The target is a single-stranded DNA-binding protein from Bradyrhizobium: MSIEAAFFGTLGRDAECKTSGAGKNYLRLNVRVGDGKDQQWITVAVFDDDALARADKMTKGARVYTEGRLSVSEWTGTDGAKRLGLSVMASHCRLAHIGRLKRDLDALAGRSF

The starting design is a minibinder of 74 residues: DRRHKVVAPEIILVLKEKGKLKLEPIGPAEYEIEFEERDDMRRYYDFLKRHREAVEQNPKLRETLEELERILSQ

This is the structural model for those sequences.
Amino acid sequence: MSIEAAFFGTLGRDAECKTSGAGKNYLRLNVRVGDGKDQQWITVAVFDDDALARADKMTKGARVYTEGRLSVSEWTGTDGAKRLGLSVMASHCRLAHIGRLKRDLDALAGRSF
Amino acid sequence: DRRHKVVAPEIILVLKEKGKLKLEPIGPAEYEIEFEERDDMRRYYDFLKRHREAVEQNPKLRETLEELERILSQ
Repeated sequence: MSIEAAFFGTLGRDAECKTSGAGKNYLRLNVRVGDGKDQQWITVAVFDDDALARADKMTKGARVYTEGRLSVSEWTGTDGAKRLGLSVMASHCRLAHIGRLKRDLDALAGRSF
Repeated sequence: DRRHKVVAPEIILVLKEKGKLKLEPIGPAEYEIEFEERDDMRRYYDFLKRHREAVEQNPKLRETLEELERILSQ
């Protein structure tokens, strides 16, 4: 049973084009979700051809909407500490501009009189 | 153009536990999101609609779903 995930996030580095063991090209993304102490890093693999065609626009700091299947794994660091890894096999990943806070939008609308 | 813009929470995570779905928005903040194309917005709407029962338990997501229905019905 898989977990479905949809999220908006920010690329922590430029997308990397990779080849799977089955020979299919995909993008690997490191997506930050949230900010400050609540931030989470999700490793995303995108096999969608439209995303591959846009790889040159998926640079550090780009904002994306991602939809896919989430996996959680445990791994042990070189220091012996156990860590959780979040990864998503994305069926969809596209640029999505994250604009103003709703609070600021409400203030601007009230001032446009 | 407002046809590609919706106010939404930053993250949605769907967990399935004993037949129940739970959405986990990461924080209280909402942002205006602008998709590059309406088909991307429709895909987000379809995601929320597939999980309507869970969405309706969260007032902010419920408002987002209602706004998407208005925008995409045009």

The site consists mainly of β-strands, which the binder engages through both backbone and side chains. Binder residues 10 to 14 pair with the target strand running from E4 to F8, while residues 30 to 34 follow the target segment from H97 to K102. The binder's first helix lies across the target's F8, Y65, E67, H92 and R94. Every structure and outcome described here comes from computation, and none has been confirmed by experiment.

The first mutant, E34R, leaves predicted affinity essentially unchanged. This binder strand residue makes a backbone hydrogen bond with target H97 as either glutamate or arginine. A contact through the main chain can plausibly tolerate even a reversal of charge. The starting design remains the incumbent, the best design so far and the parent of the next mutant.

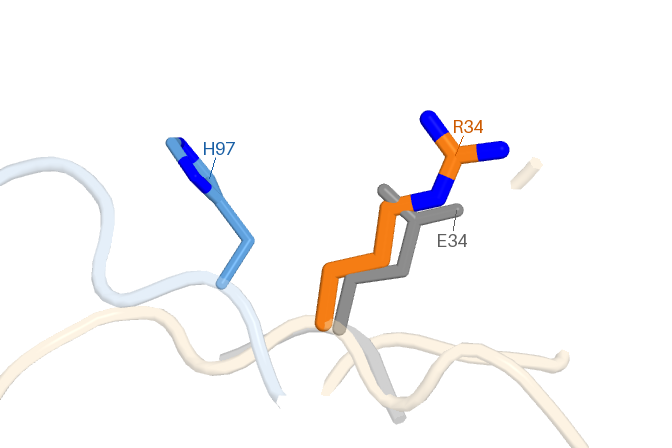
E34R beside target H97, with the old side chain gray, the new one orange and target residues blue. In every panel, a dashed line is a polar contact in that particular model; some don't hold up in repeat predictions, and the text doesn't count them.

With R43I, in the binder's first helix, predicted affinity rises. Arginine forms a salt bridge with target E67, hydrogen-bonds to S91 and rests against H92. Isoleucine gives up the polar links and lies against H92 and R94. Elsewhere, binder F35 gains contact with target A96, and binder L13 loses target L70. A compact nonpolar group may suit the histidine ring and the hydrocarbon stem of R94 better than a flexible, charged one. This mutant becomes the incumbent.

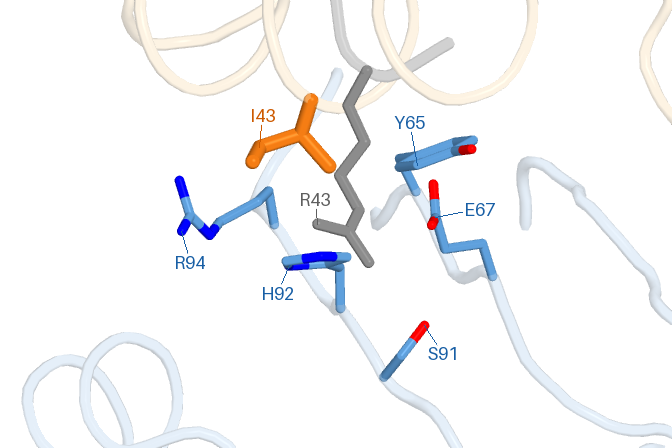
R43I among target Y65, E67, S91, H92 and R94.

K16H makes no appreciable difference to the modelled interface. Lysine and histidine alike only graze target M1 and S2 from the binder's second strand, so there seems little to gain or lose. The edit is not kept.

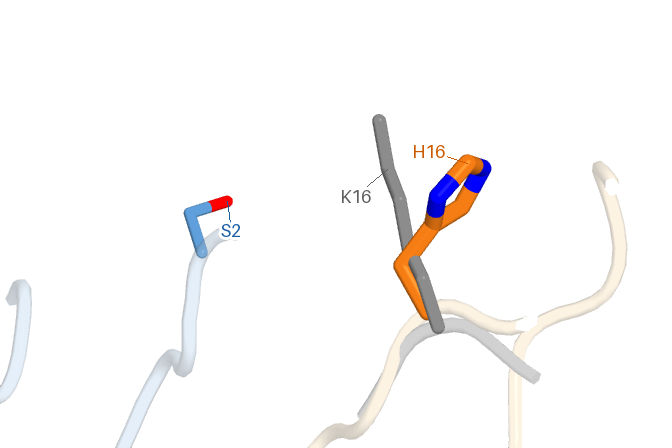
K16H near target S2.

Predicted affinity falls with I43E. The glutamate makes a salt bridge with target R94 but gives up isoleucine's close fit against that side of the site, including H92. Both charged residues tried here form salt bridges, and both fare worse than isoleucine, which suggests that these ion pairs do not repay the cost of stripping water from the charges. I43 stays.

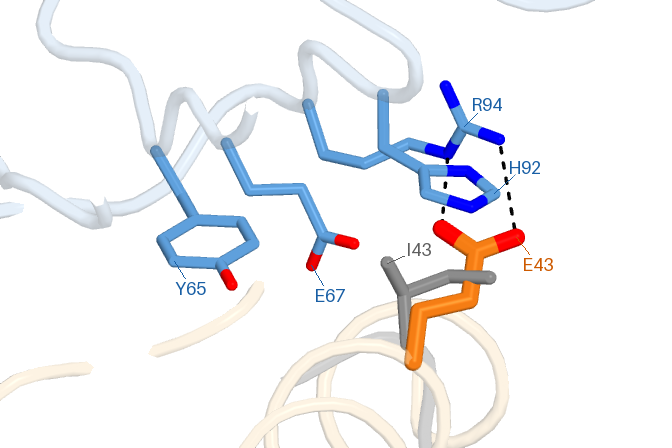
I43E with target Y65, E67, H92 and R94.

Y44R causes the modelled interface to deteriorate sharply. In the incumbent, this helix tyrosine sits against the aromatic rings of target F8 and Y65. With arginine, the binder can no longer be placed reliably, so its new contacts are unknown. A charge is probably a poor substitute for a ring on this hydrophobic patch, and the tyrosine is retained.

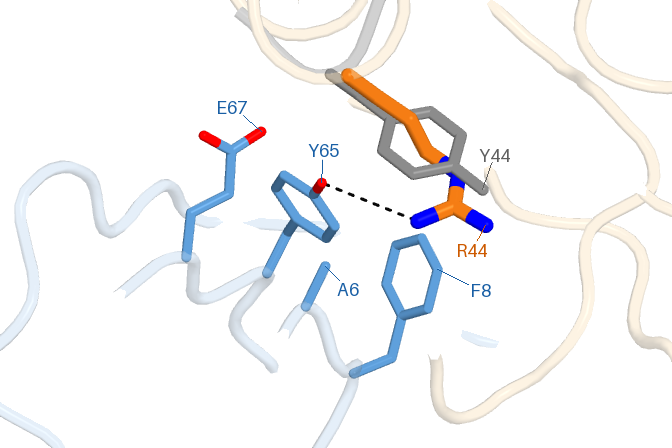
Y44R with target A6, F8, Y65 and E67.

After I11N, predicted affinity holds level. Asparagine meets target F7 and V33 from the binder's second strand, just as isoleucine does. Binder E17 picks up target M1, while binder E10 loses its contacts with target V33 and the backbone of G34. The contacts do not explain why a polar residue is tolerated beside these nonpolar partners. The incumbent is unchanged.

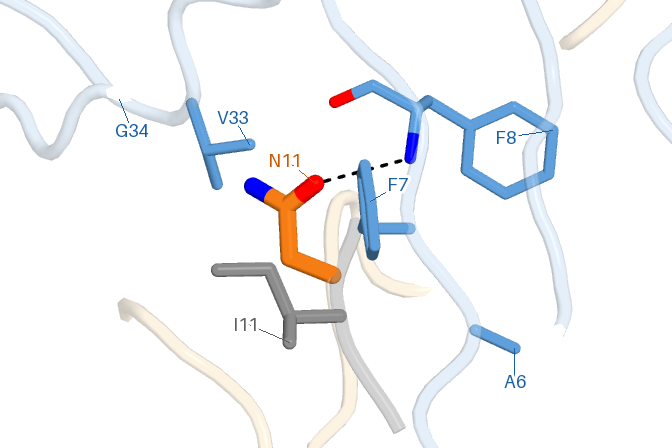
I11N with target A6, F7, F8, V33 and G34.

The next mutant combines K16M with Y44F, and the modelled interface improves. Methionine has no lasting contact with the target, where lysine brushed M1 and S2. Phenylalanine keeps tyrosine's partners, target F8 and Y65, and binder E10 gains side-chain contact with F8. Removing a hydroxyl could favor this hydrophobic patch, but neither edit is tested alone, so the credit cannot be assigned. Both pass into the new incumbent.

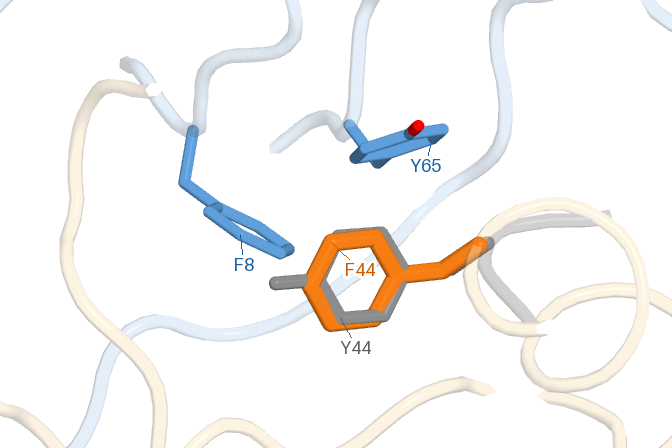
Y44F against target F8 and Y65.

E32K lowers predicted affinity. In the binder's fourth strand, glutamate makes backbone hydrogen bonds with target G99 and R100 and leans on L105; lysine keeps only the bond to G99. Other contacts rearrange, and the losses include binder V7 with target K102 and binder L13 with target A5. This target segment is rich in arginine and lysine, so an added positive charge may disturb the pairing. E32 is retained.

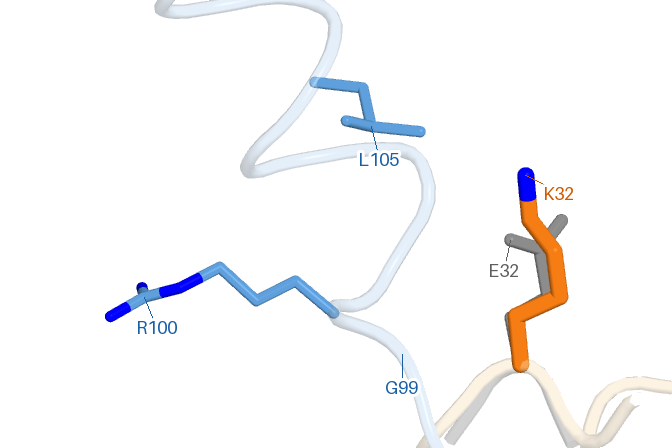
E32K beside target G99, R100 and L105.

When V7A and F47N are made together, predicted affinity falls steeply. Valine, in the binder's first strand, contacts target K102, whereas alanine scarcely reaches L101. Phenylalanine, in the helix, covers target E4, A6 and E67; asparagine keeps E67 and adds a hydrogen bond to Y65. Binder E10 also loses its backbone bond to target F8, and binder I11 loses target F7. Both edits shrink a nonpolar side chain's footprint, and either could be responsible. Neither is kept.

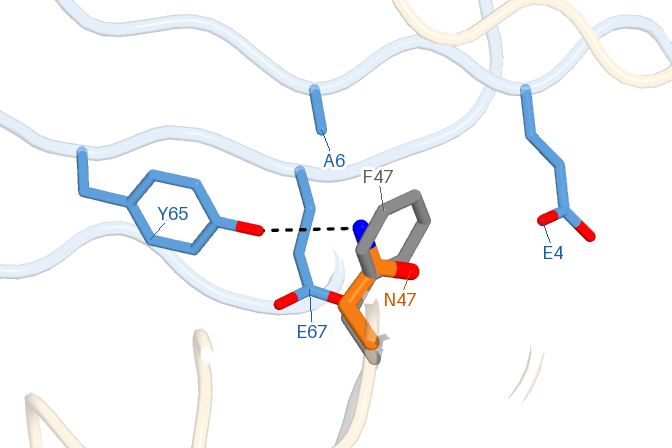
F47N with target E4, A6, Y65 and E67.

The modelled interface deteriorates with the pair E10D and E32V. In the loop before the binder's second strand, aspartate preserves the backbone bond to target F8 but lacks glutamate's side-chain contacts with F8, V33 and the G34 backbone. Valine preserves the bonds to target G99 and R100 but no longer reaches L105. Binder E36 also loses a backbone bond to target L95. Shorter reach at either position could account for the result, and the incumbent stands.

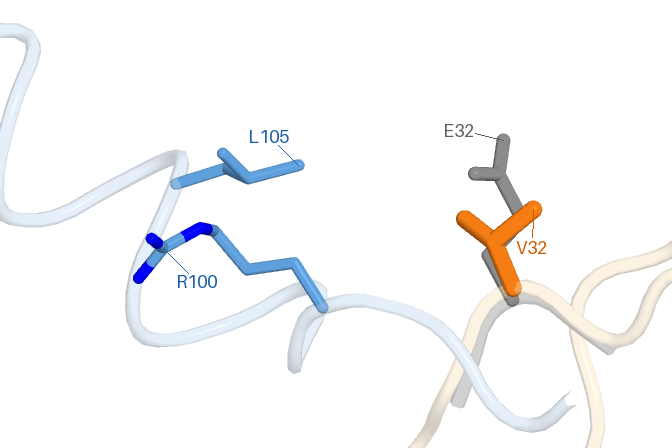
E32V near target R100 and L105.

E10L brings a large rise in predicted affinity. The backbone bond to target F8 persists, while the side chain leaves F8, V33 and G34 to settle against target I98. That residue already contacts binder Y31 and I33, so leucine probably extends a hydrophobic cluster while removing a charge from its edge. The mutant takes over as the incumbent.

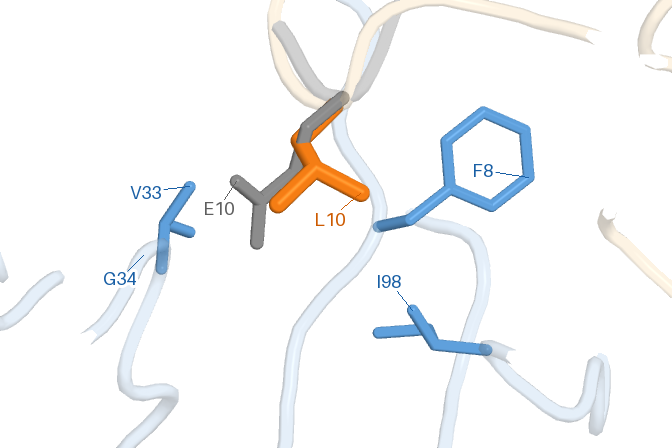
E10L among target F8, V33, G34 and I98.

With I12R and F44K together, the modelled interface deteriorates severely. In the incumbent, I12 pairs its backbone with target A6, and F44 lies on target F8 and Y65. The mutant yields no trustworthy binding arrangement. A positive charge at position 44 echoes Y44R and might suffice to explain this, although the effect of I12R cannot be separated. Both edits are discarded.

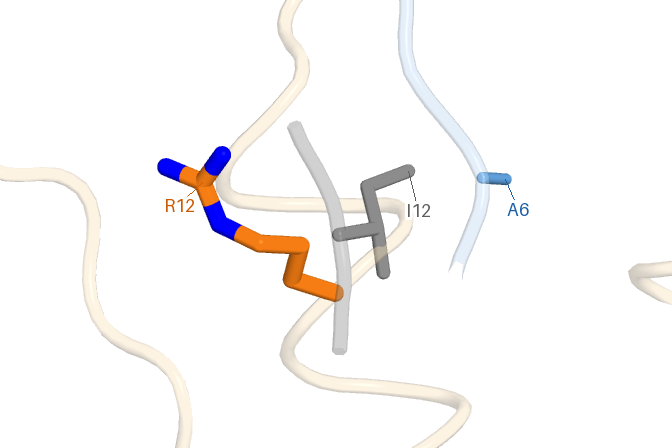
I12R near target A6, with the mutant laid onto the incumbent's pose.

Predicted affinity drops with L15Q. Leucine, in the binder's second strand, rests against target I3, while glutamine only skims M1, S2 and I3. Neighboring binder V14 also loses its side-chain contact with target E4. A nonpolar partner for I3 apparently helps hold this end of the strand in place, so L15 stays.

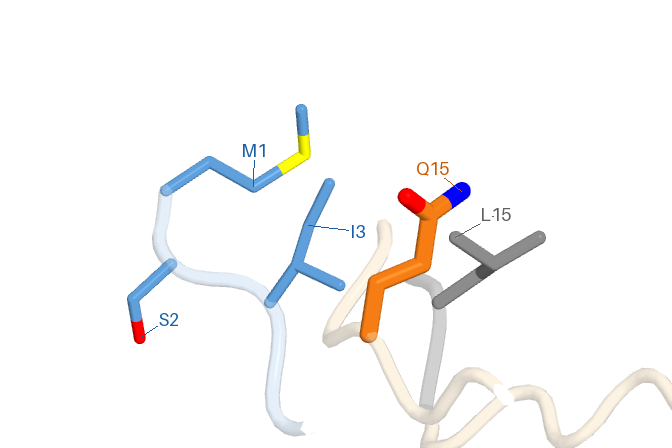
L15Q beside target M1, S2 and I3.

L10N sends predicted affinity sharply down. Asparagine keeps the backbone bond to target F8, but its side chain turns to F8 and abandons I98. Because it is uncharged and close to leucine in size, the comparison suggests that the benefit of leucine comes from nonpolar contact, beyond simply removing glutamate's charge. The incumbent keeps L10.

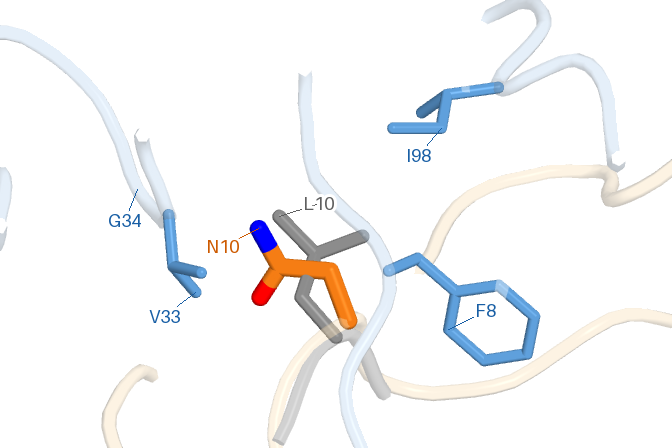
L10N among target F8, V33, G34 and I98.

Under F44S, the modelled interface deteriorates markedly. Serine hardly reaches target F8 and loses Y65, and the binder shifts on the target. New backbone bonds join binder E34 to target G99 and binder E36 to target H97, while binder L10 loses target I98 and binder V7 and E30 lose contacts with target K102. An aromatic ring at position 44 thus appears to help fix the alignment of the whole binder. F44 is retained.

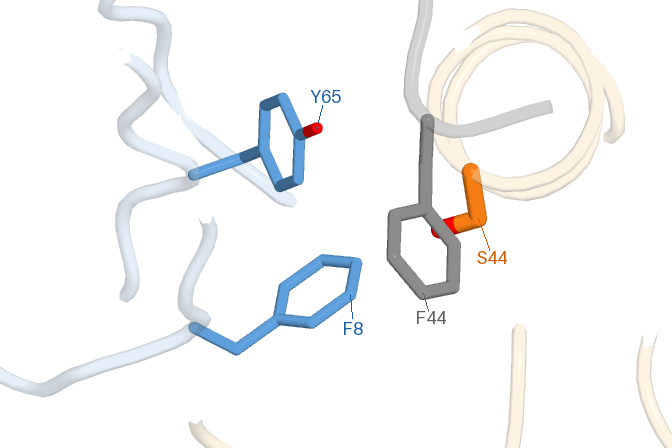
F44S with target F8 and Y65.

L13I reduces predicted affinity. From the binder's second strand, leucine spans target I3 and A5, whereas isoleucine contacts only A5. The two are isomers, so shape is the likely cause: isoleucine branches nearer the backbone and presents its methyl groups differently. The edit is not kept.

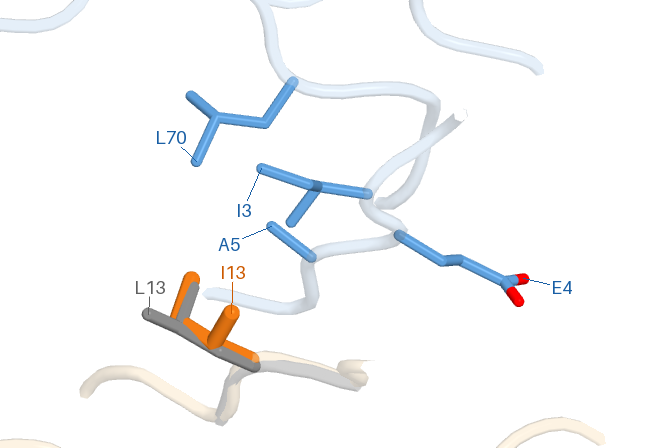
L13I with target I3, E4, A5 and L70.

The best design overall is therefore the incumbent carrying E10L, K16M, R43I and Y44F. Its interface is modelled with confidence, and its predicted affinity is far above that of the starting design.

Its sequence is: DRRHKVVAPLIILVLMEKGKLKLEPIGPAEYEIEFEERDDMRIFYDFLKRHREAVEQNPKLRETLEELERILSQ

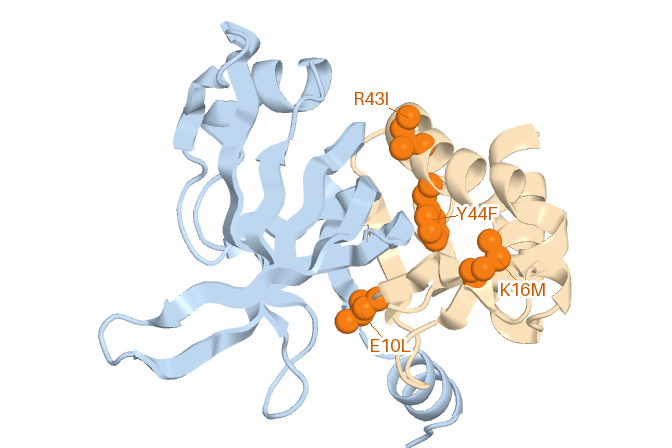
The final complex, with the target pale blue, the binder pale orange and the side chains that differ from the start as orange spheres.

For this target, the predictions favor a binder that pairs its backbone with both the E4 to F8 strand and the H97 to K102 segment, then covers the neighboring surface with well-fitted nonpolar side chains. Binder position 44 needs an aromatic ring against target F8 and Y65, position 10 does best with leucine against target I98, and position 43 prefers isoleucine beside target H92. Leucines at 13 and 15 suit target I3. Glutamate is worth retaining at 32, as are V7 and F47, though the evidence for those two comes only from a joint change. Positions 11, 16 and 34 tolerate the substitutions tried there alone. The predictions argue against charged or small polar residues at 44, polar residues at 10 and 15, lysine at 32, and trading nonpolar contact at 43 for a salt bridge.